Q: What is the target, and where does the binder sit?

A: It is 3-aminobutyryl-CoA ammonia lyase from Micrococcales, possibly just one domain of it. A 63-residue minibinder pairs with an exposed strand and touches the neighboring helices and loops. All structures and binding outcomes here come from computation, not measurement.

Q: The target sequence is: MERVLLVRVPASAAHYGGGLVDGAFVLRLFGDALTFVSCRDDGDEGLLASYVDVQFSEPVSPGDFLAIACGEESRTRLSRTYSLVATRQGRLRKGQARASAAEARMEVGPAIATATARVVVPVAAVREAESRAPRS

The binder starts as: MKKKYDVYILDEDGDYILIDEEVDTLEEAFDAIGNYYMEKGMTEEEANEKIDNTEIVILIHEN

Predicted starting complex, target first:
């Protein structure tokens, strides 16, 4: 399991009378992480086919730093199954254009969301990668 | 293994704008975003408000 993104939740992500951030915001971050990992490891953005399980365990607030971790659980020739975990790493104080990140606590917190995702890699991208992978 | 950070913001259309790459600290990352806005003519107060409403995305990688 590797941390691939750190994302600071903007004030504009909070909606509807409470300062709470929709779980859909976190799912988008999972999608971004899957795209990064698929490009890095398979040379293609991949196609998200499904989520197997999605759990939201903790609320998210504006100013939170979220670490998005992704790990491959299994693969076939054309598919990859990934675990995804979002954790709160800290919070920045509002309204500082300079040096405000120094006030964030950058420590591992409990999972605030988890998912398992299946990504399909197009056959053309797999064939191209196979033609270029004679090295270890 | 030294971690490096590539710093993006998300614009109103949902597109990533690269602000800086291979920076060493989060402090440097936030300074780069503030400078980006102020170089576009914002005062520090205007940049602060913009940053509050900006999604900041940091890609973590090792060199």

What does I56K do?

A: Binder I56, in the third strand, forms backbone hydrogen bonds with target R8 and rests against it. Predicted binding is much weaker with lysine. The model finds no reliable arrangement, perhaps because a positive charge replaces a nonpolar group beside arginine.

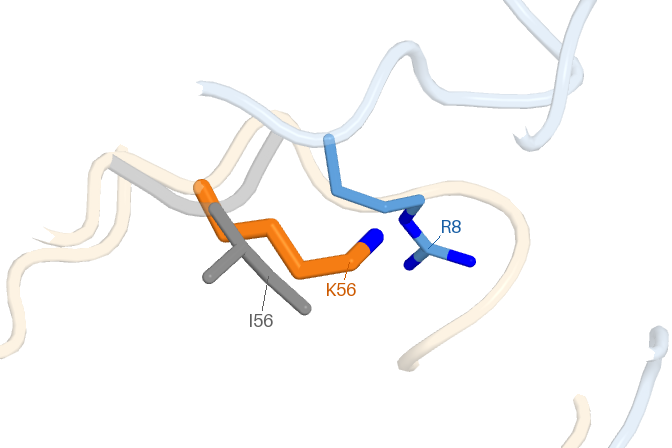
I56K overlaid on the parent's pose near target R8, with the old side chain gray, the new one orange and the target blue. The close-ups each come from a single predicted structure, whose polar contacts are dashed; a bond that most other predictions lack is treated as absent in the text.

Q: What about Y16F with E55R?

A: Binder Y16, in the second strand, hydrogen-bonds to target D32. Loop residue E55 touches target V7, P10 and F25 and forms a salt bridge with R28. The variant is far inferior by the score, and its placement is uncertain. Losing the hydroxyl or putting a positive charge near R28 could each be responsible.

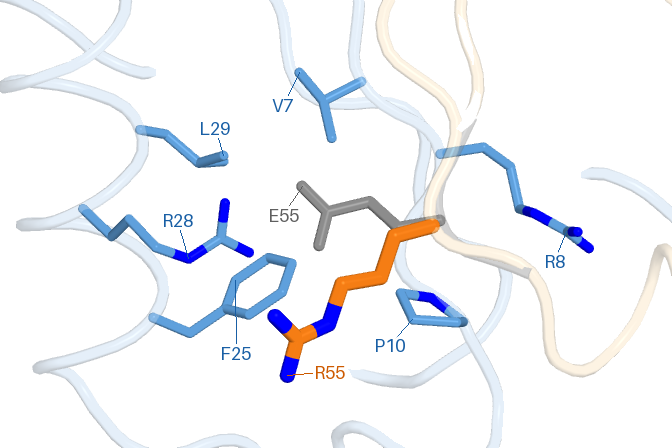
E55R overlaid on the parent's pose near target F25 and R28.

Q: And E55D with V57W?

A: Binder E55 and third-strand V57 both contact target V7. Computed binding goes down sharply, leaving no dependable structure. Aspartate keeps the charge but may fall short of R28, while tryptophan may crowd the paired strands.

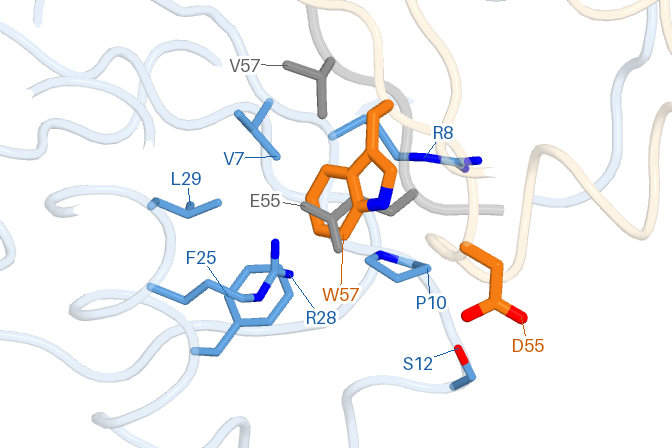
E55D and V57W overlaid on the parent's pose near target V7 and R28.

Q: How does I51K fare?

A: Binder I51, in the second helix, touches target A97 and hydrogen-bonds to R8 through its backbone. Predicted binding is about the same. Lysine loses A97 but keeps the backbone bond, suggesting this side chain matters little. The parent sequence stays.

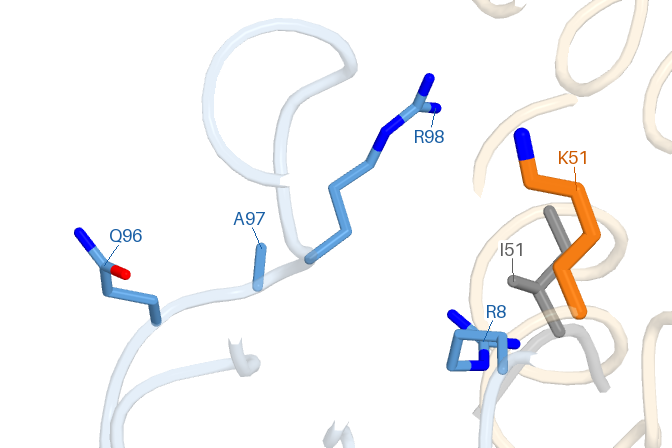
I51K near target R8 and A97.

Q: What happens with N48Q and E55Y?

A: Binder N48, in the second helix, lies along target G95, Q96 and A97, hydrogen-bonding to the backbone of G95 and A97. E55 pairs with R28. The mutations are predicted to destabilize the complex. No trustworthy pose emerges, though disturbed loop bonds or the missing salt bridge might contribute.

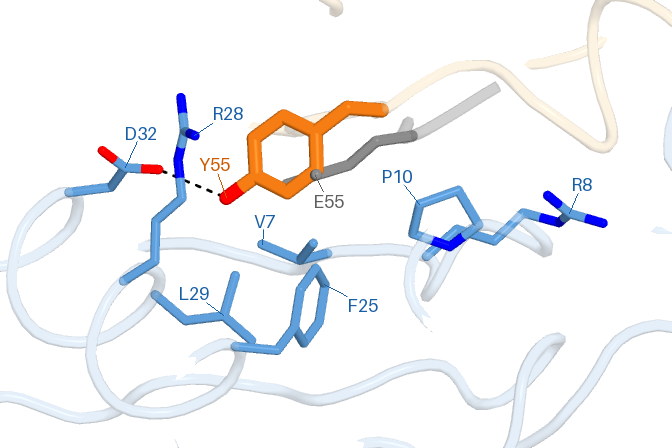
E55Y near target P10, F25 and R28.

Q: What about L26P with N35Q?

A: Both are in the binder's first helix, where L26 touches target L6 and N35 hydrogen-bonds to R98. Computed binding hardly moves. Proline only grazes L6 and glutamine has no lasting partner, so neither original contact seems essential.

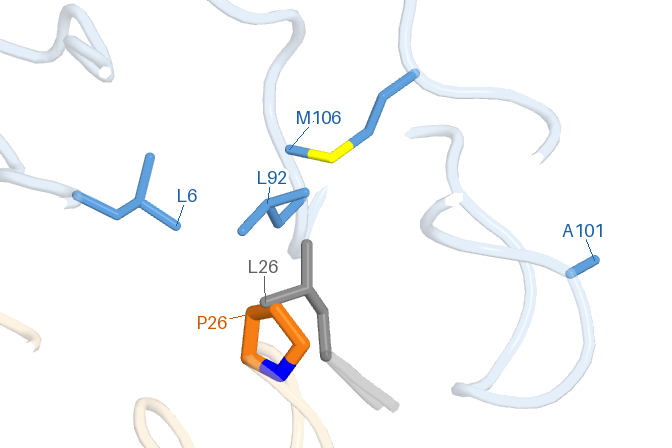
L26P near target L6 and L92.

Q: And N48L with N53E?

A: Binder N48 bonds to the target loop at G95 and A97, while N53, in the same helix, brushes P10, A11 and S12. The variant is comparable by the score. Leucine merely skims R98, and glutamate stays as peripheral as asparagine. Binder D52 gains a salt bridge with target R8, possibly offsetting the lost bonds.

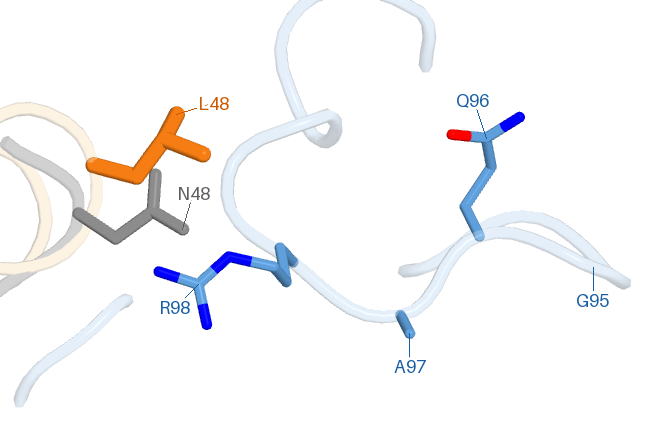
N48L near target G95, A97 and R98.

Q: What does E27I with E55R do?

A: Binder E27, in the first helix, lightly touches target A99 and A101, and E55 pairs with R28. This variant is much less likely to bind, by the model, and has no credible pose. Both E55R variants fare badly, which suggests repulsion from R28, though neither isolates that mutation.

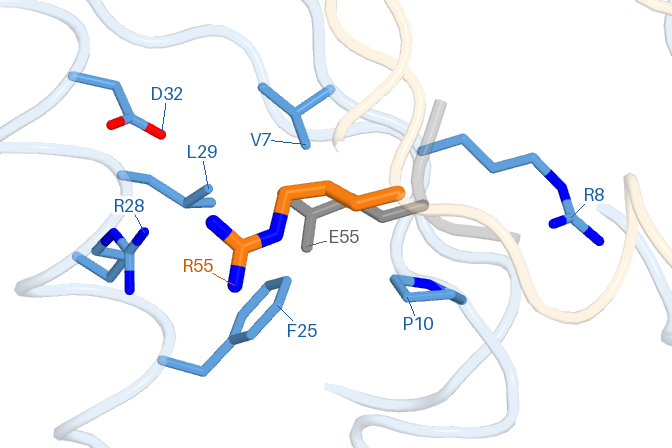
E55R near target F25, R28 and D32.

Q: How about F30V?

A: Binder F30, in the first helix, nestles against target F65, L92 and A101. Predicted binding is essentially unchanged. Valine retains only L92, while binder M38 picks up target R98, which may compensate.

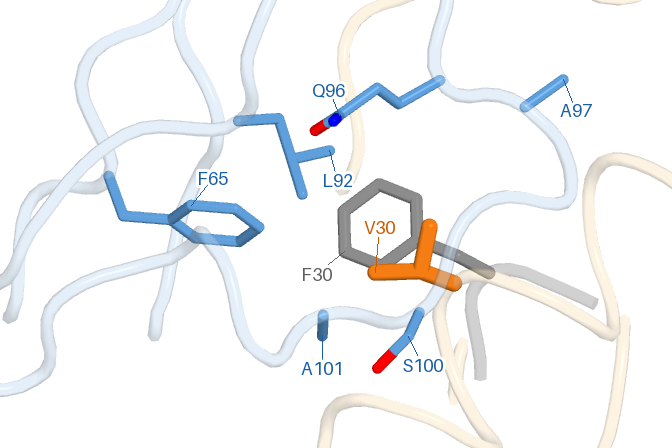
F30V near target F65, L92 and A101.

Q: What does I58Q do?

A: Binder I58, in the third strand, meets target L6 through both backbone hydrogen bonds and side-chain contact. Glutamine is predicted to destabilize the complex severely. The binder has no well-defined placement, plausibly because a polar amide is poorly satisfied against leucine.

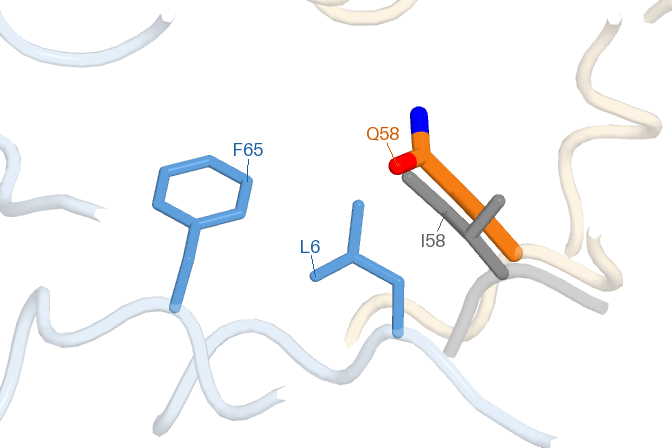
I58Q near target L6 and F65.

Q: And I58F?

A: It replaces the same isoleucine against target L6, and computed binding goes up. Phenylalanine keeps the backbone pairing and the contact, and its larger nonpolar surface probably suits this patch. Elsewhere, binder L26 reaches target F65, I60 reaches L5, and the N53 backbone bonds to S12. This becomes the parent sequence.

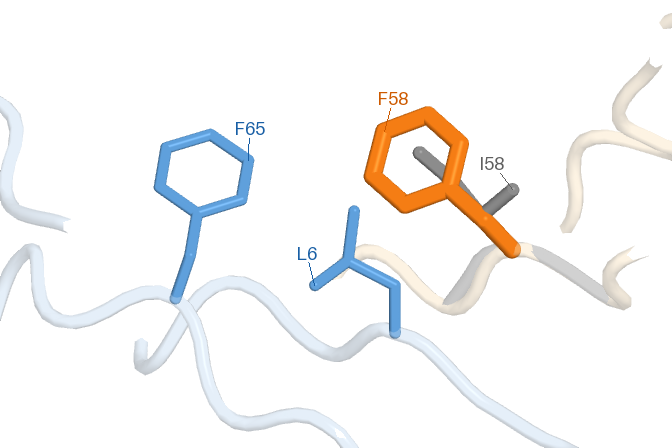
I58F near target L6 and F65.

Q: What happens with I56L?

A: Binder I56 pairs with the backbone of target R8 and leans on that residue. Predicted binding is much stronger, so I56L joins I58F in the parent sequence. Leucine makes the same contacts, and binder Y5 gains a hydrogen bond to target E103. Different branching may fit R8 better, but the contacts do not explain so large a gain.

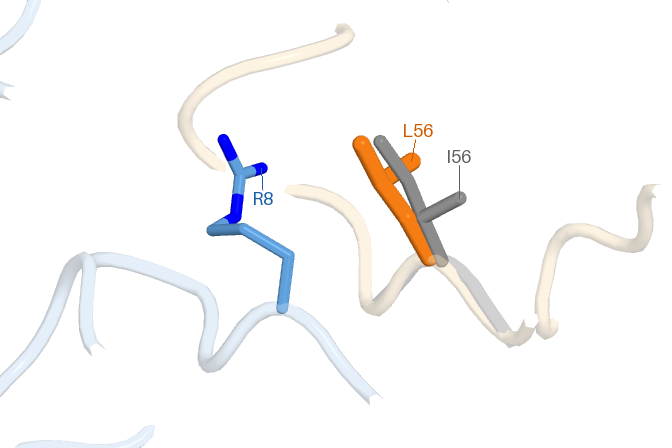
I56L beside target R8.

Q: How does E49T fare?

A: Binder E49, in the second helix, forms a salt bridge with target K94. The variant is level with the parent sequence by the score. Threonine makes no persistent contact, binder F30 gains target A97, and the Y5 bond to E103 disappears. The salt bridge appears dispensable.

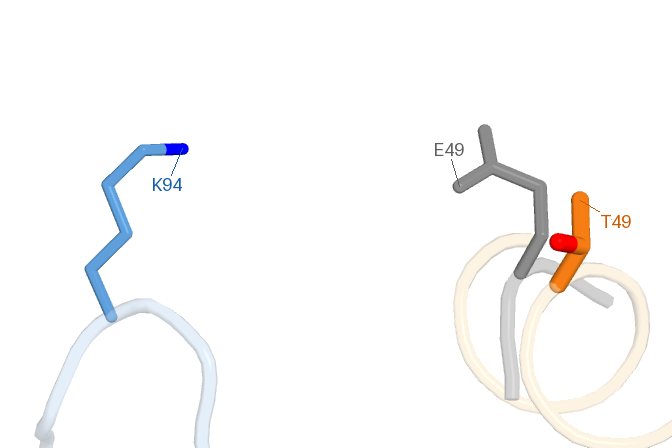
E49T beside target K94.

Q: What about L56E?

A: Binder L56 lies against target R8, backbone paired to backbone. Computed binding goes down steeply, with no reliable pose. Although glutamate could attract arginine, this position seems to need nonpolar contact, perhaps with the hydrocarbon stretch of R8.

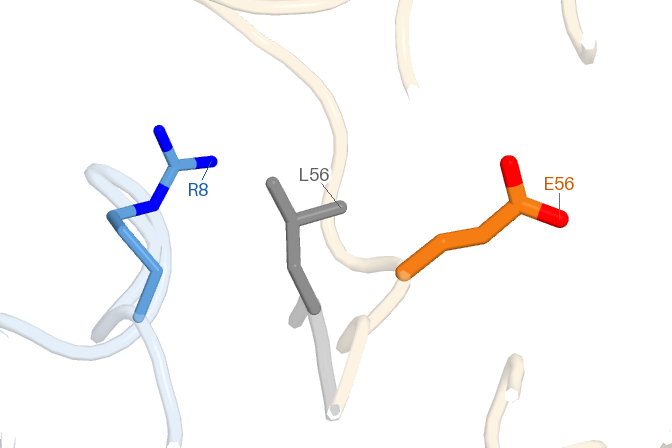
L56E overlaid on the parent's pose beside target R8.

Q: And E62N?

A: Binder E62, in the terminal loop, forms a salt bridge with target R3. Predicted binding holds steady. Asparagine bonds to the R3 backbone instead, possibly an even exchange. Binder L59 gains target L5, and Y5 loses E103.

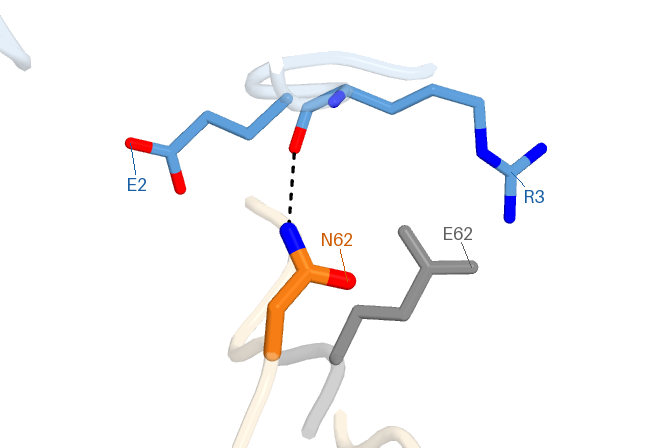
E62N near target E2 and R3.

Q: What does I60V do?

A: Binder I60, in the third strand, touches target R3, V4, L5 and L6 and pairs with the V4 backbone. The variant is less likely to bind, by the model. Valine keeps V4 and L5 but loses R3 and L6, presumably because it is shorter. New contacts from binder K3 to target R3 and from F30 to A97 do not make up for it.

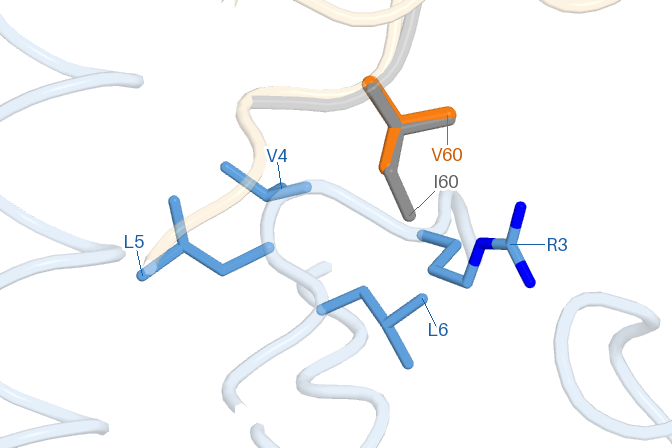
I60V along target R3, V4, L5 and L6.

Q: How about L56K?

A: Binder L56 rests on target R8 and bonds to its backbone. Lysine is far inferior by the score and leaves the pose unresolved. Since both charges fare badly here, lost nonpolar contact is a likelier explanation than repulsion alone.

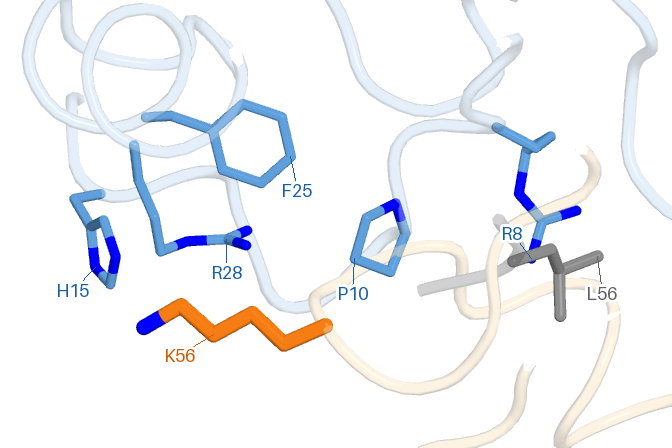
L56K overlaid on the parent's pose near target R8 and P10.

Q: What happens with N48K and E55W?

A: In this parent sequence, binder N48 has no stable target contact. E55 touches target V7, P10 and F25 and pairs with R28, but also sits near the like-charged D32. Together the mutations are predicted to stabilize the complex, and both are carried forward.

Lysine touches A97, while tryptophan covers V7, V9, P10, V21 and F25. Binder G14 bonds to R28 through its backbone, N53 touches S12, V57 reaches L5, and Y5 loses E103. Broader nonpolar contact and relief from D32 may outweigh the lost salt bridge. Neither mutation is isolated, however, and the earlier E55Y variant suggests that an aromatic ring alone is no guarantee.

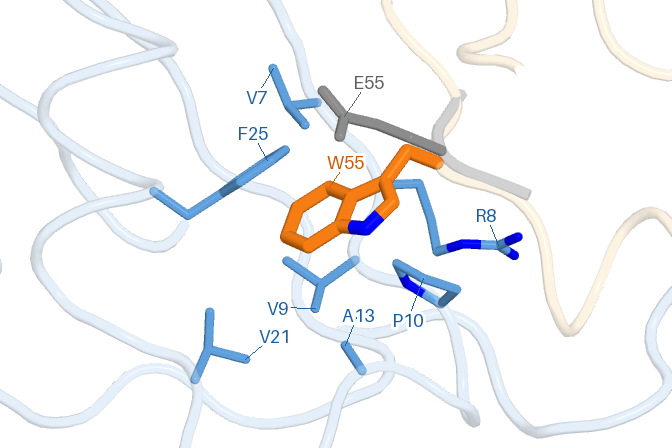
E55W among target V7, V9, P10, V21 and F25.

Q: And T54L?

A: Binder T54, in the loop before the third strand, hydrogen-bonds to target R8 through its backbone. Computed binding stays about the same. Leucine keeps that bond, which probably explains the tolerance, although binder D31 loses its salt bridge with R98 and K48 leaves A97. The parent sequence stands.

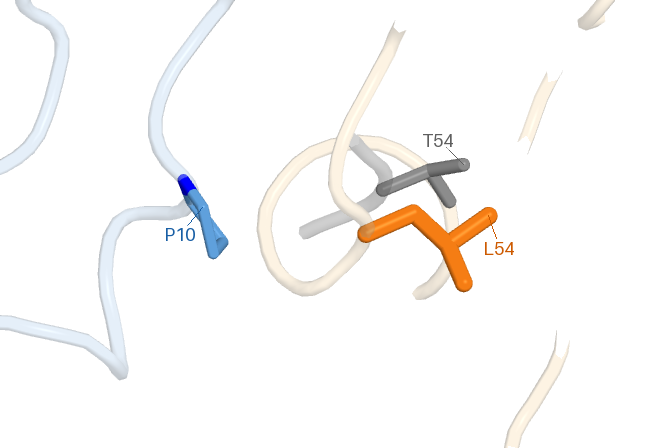
T54L near target P10.

Q: Which design is best overall?

A: The one carrying N48K, E55W, I56L and I58F, whose predicted binding is much stronger than the starting design's: MKKKYDVYILDEDGDYILIDEEVDTLEEAFDAIGNYYMEKGMTEEEAKEKIDNTWLVFLIHEN

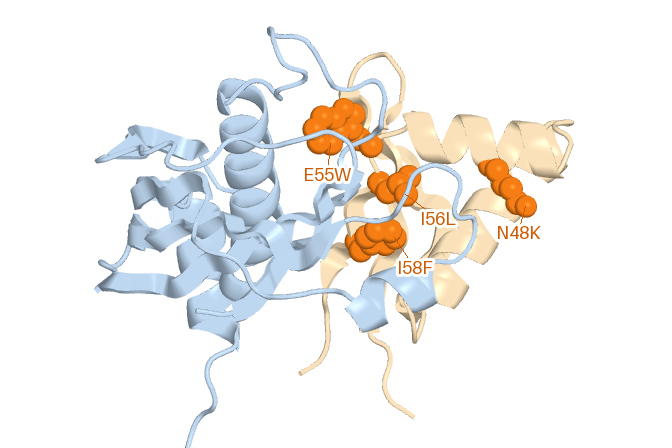
The final complex, with the target pale blue, the binder pale orange and the changed side chains as orange spheres.

Q: What does this target want from a binder?

A: The predictions favor a binder strand whose backbone pairs with target R8, L6 and V4 through positions 56, 58 and 60. Each does best with a well-fitted nonpolar side chain: leucine at 56, phenylalanine at 58 and isoleucine at 60. Tryptophan at binder 55, accompanied by K48, suits the hydrophobic patch around target V7, P10 and F25. The best model also keeps binder Y16 bonded to target D32, and V57 and L59 against the target strand.

Binder positions 30, 49, 51, 54 and 62 tolerate the substitutions tried. The predictions argue against either charge at 56, a polar amide at 58 and a shorter side chain at 60. They also disfavor arginine at 55, though that evidence comes only from paired mutations.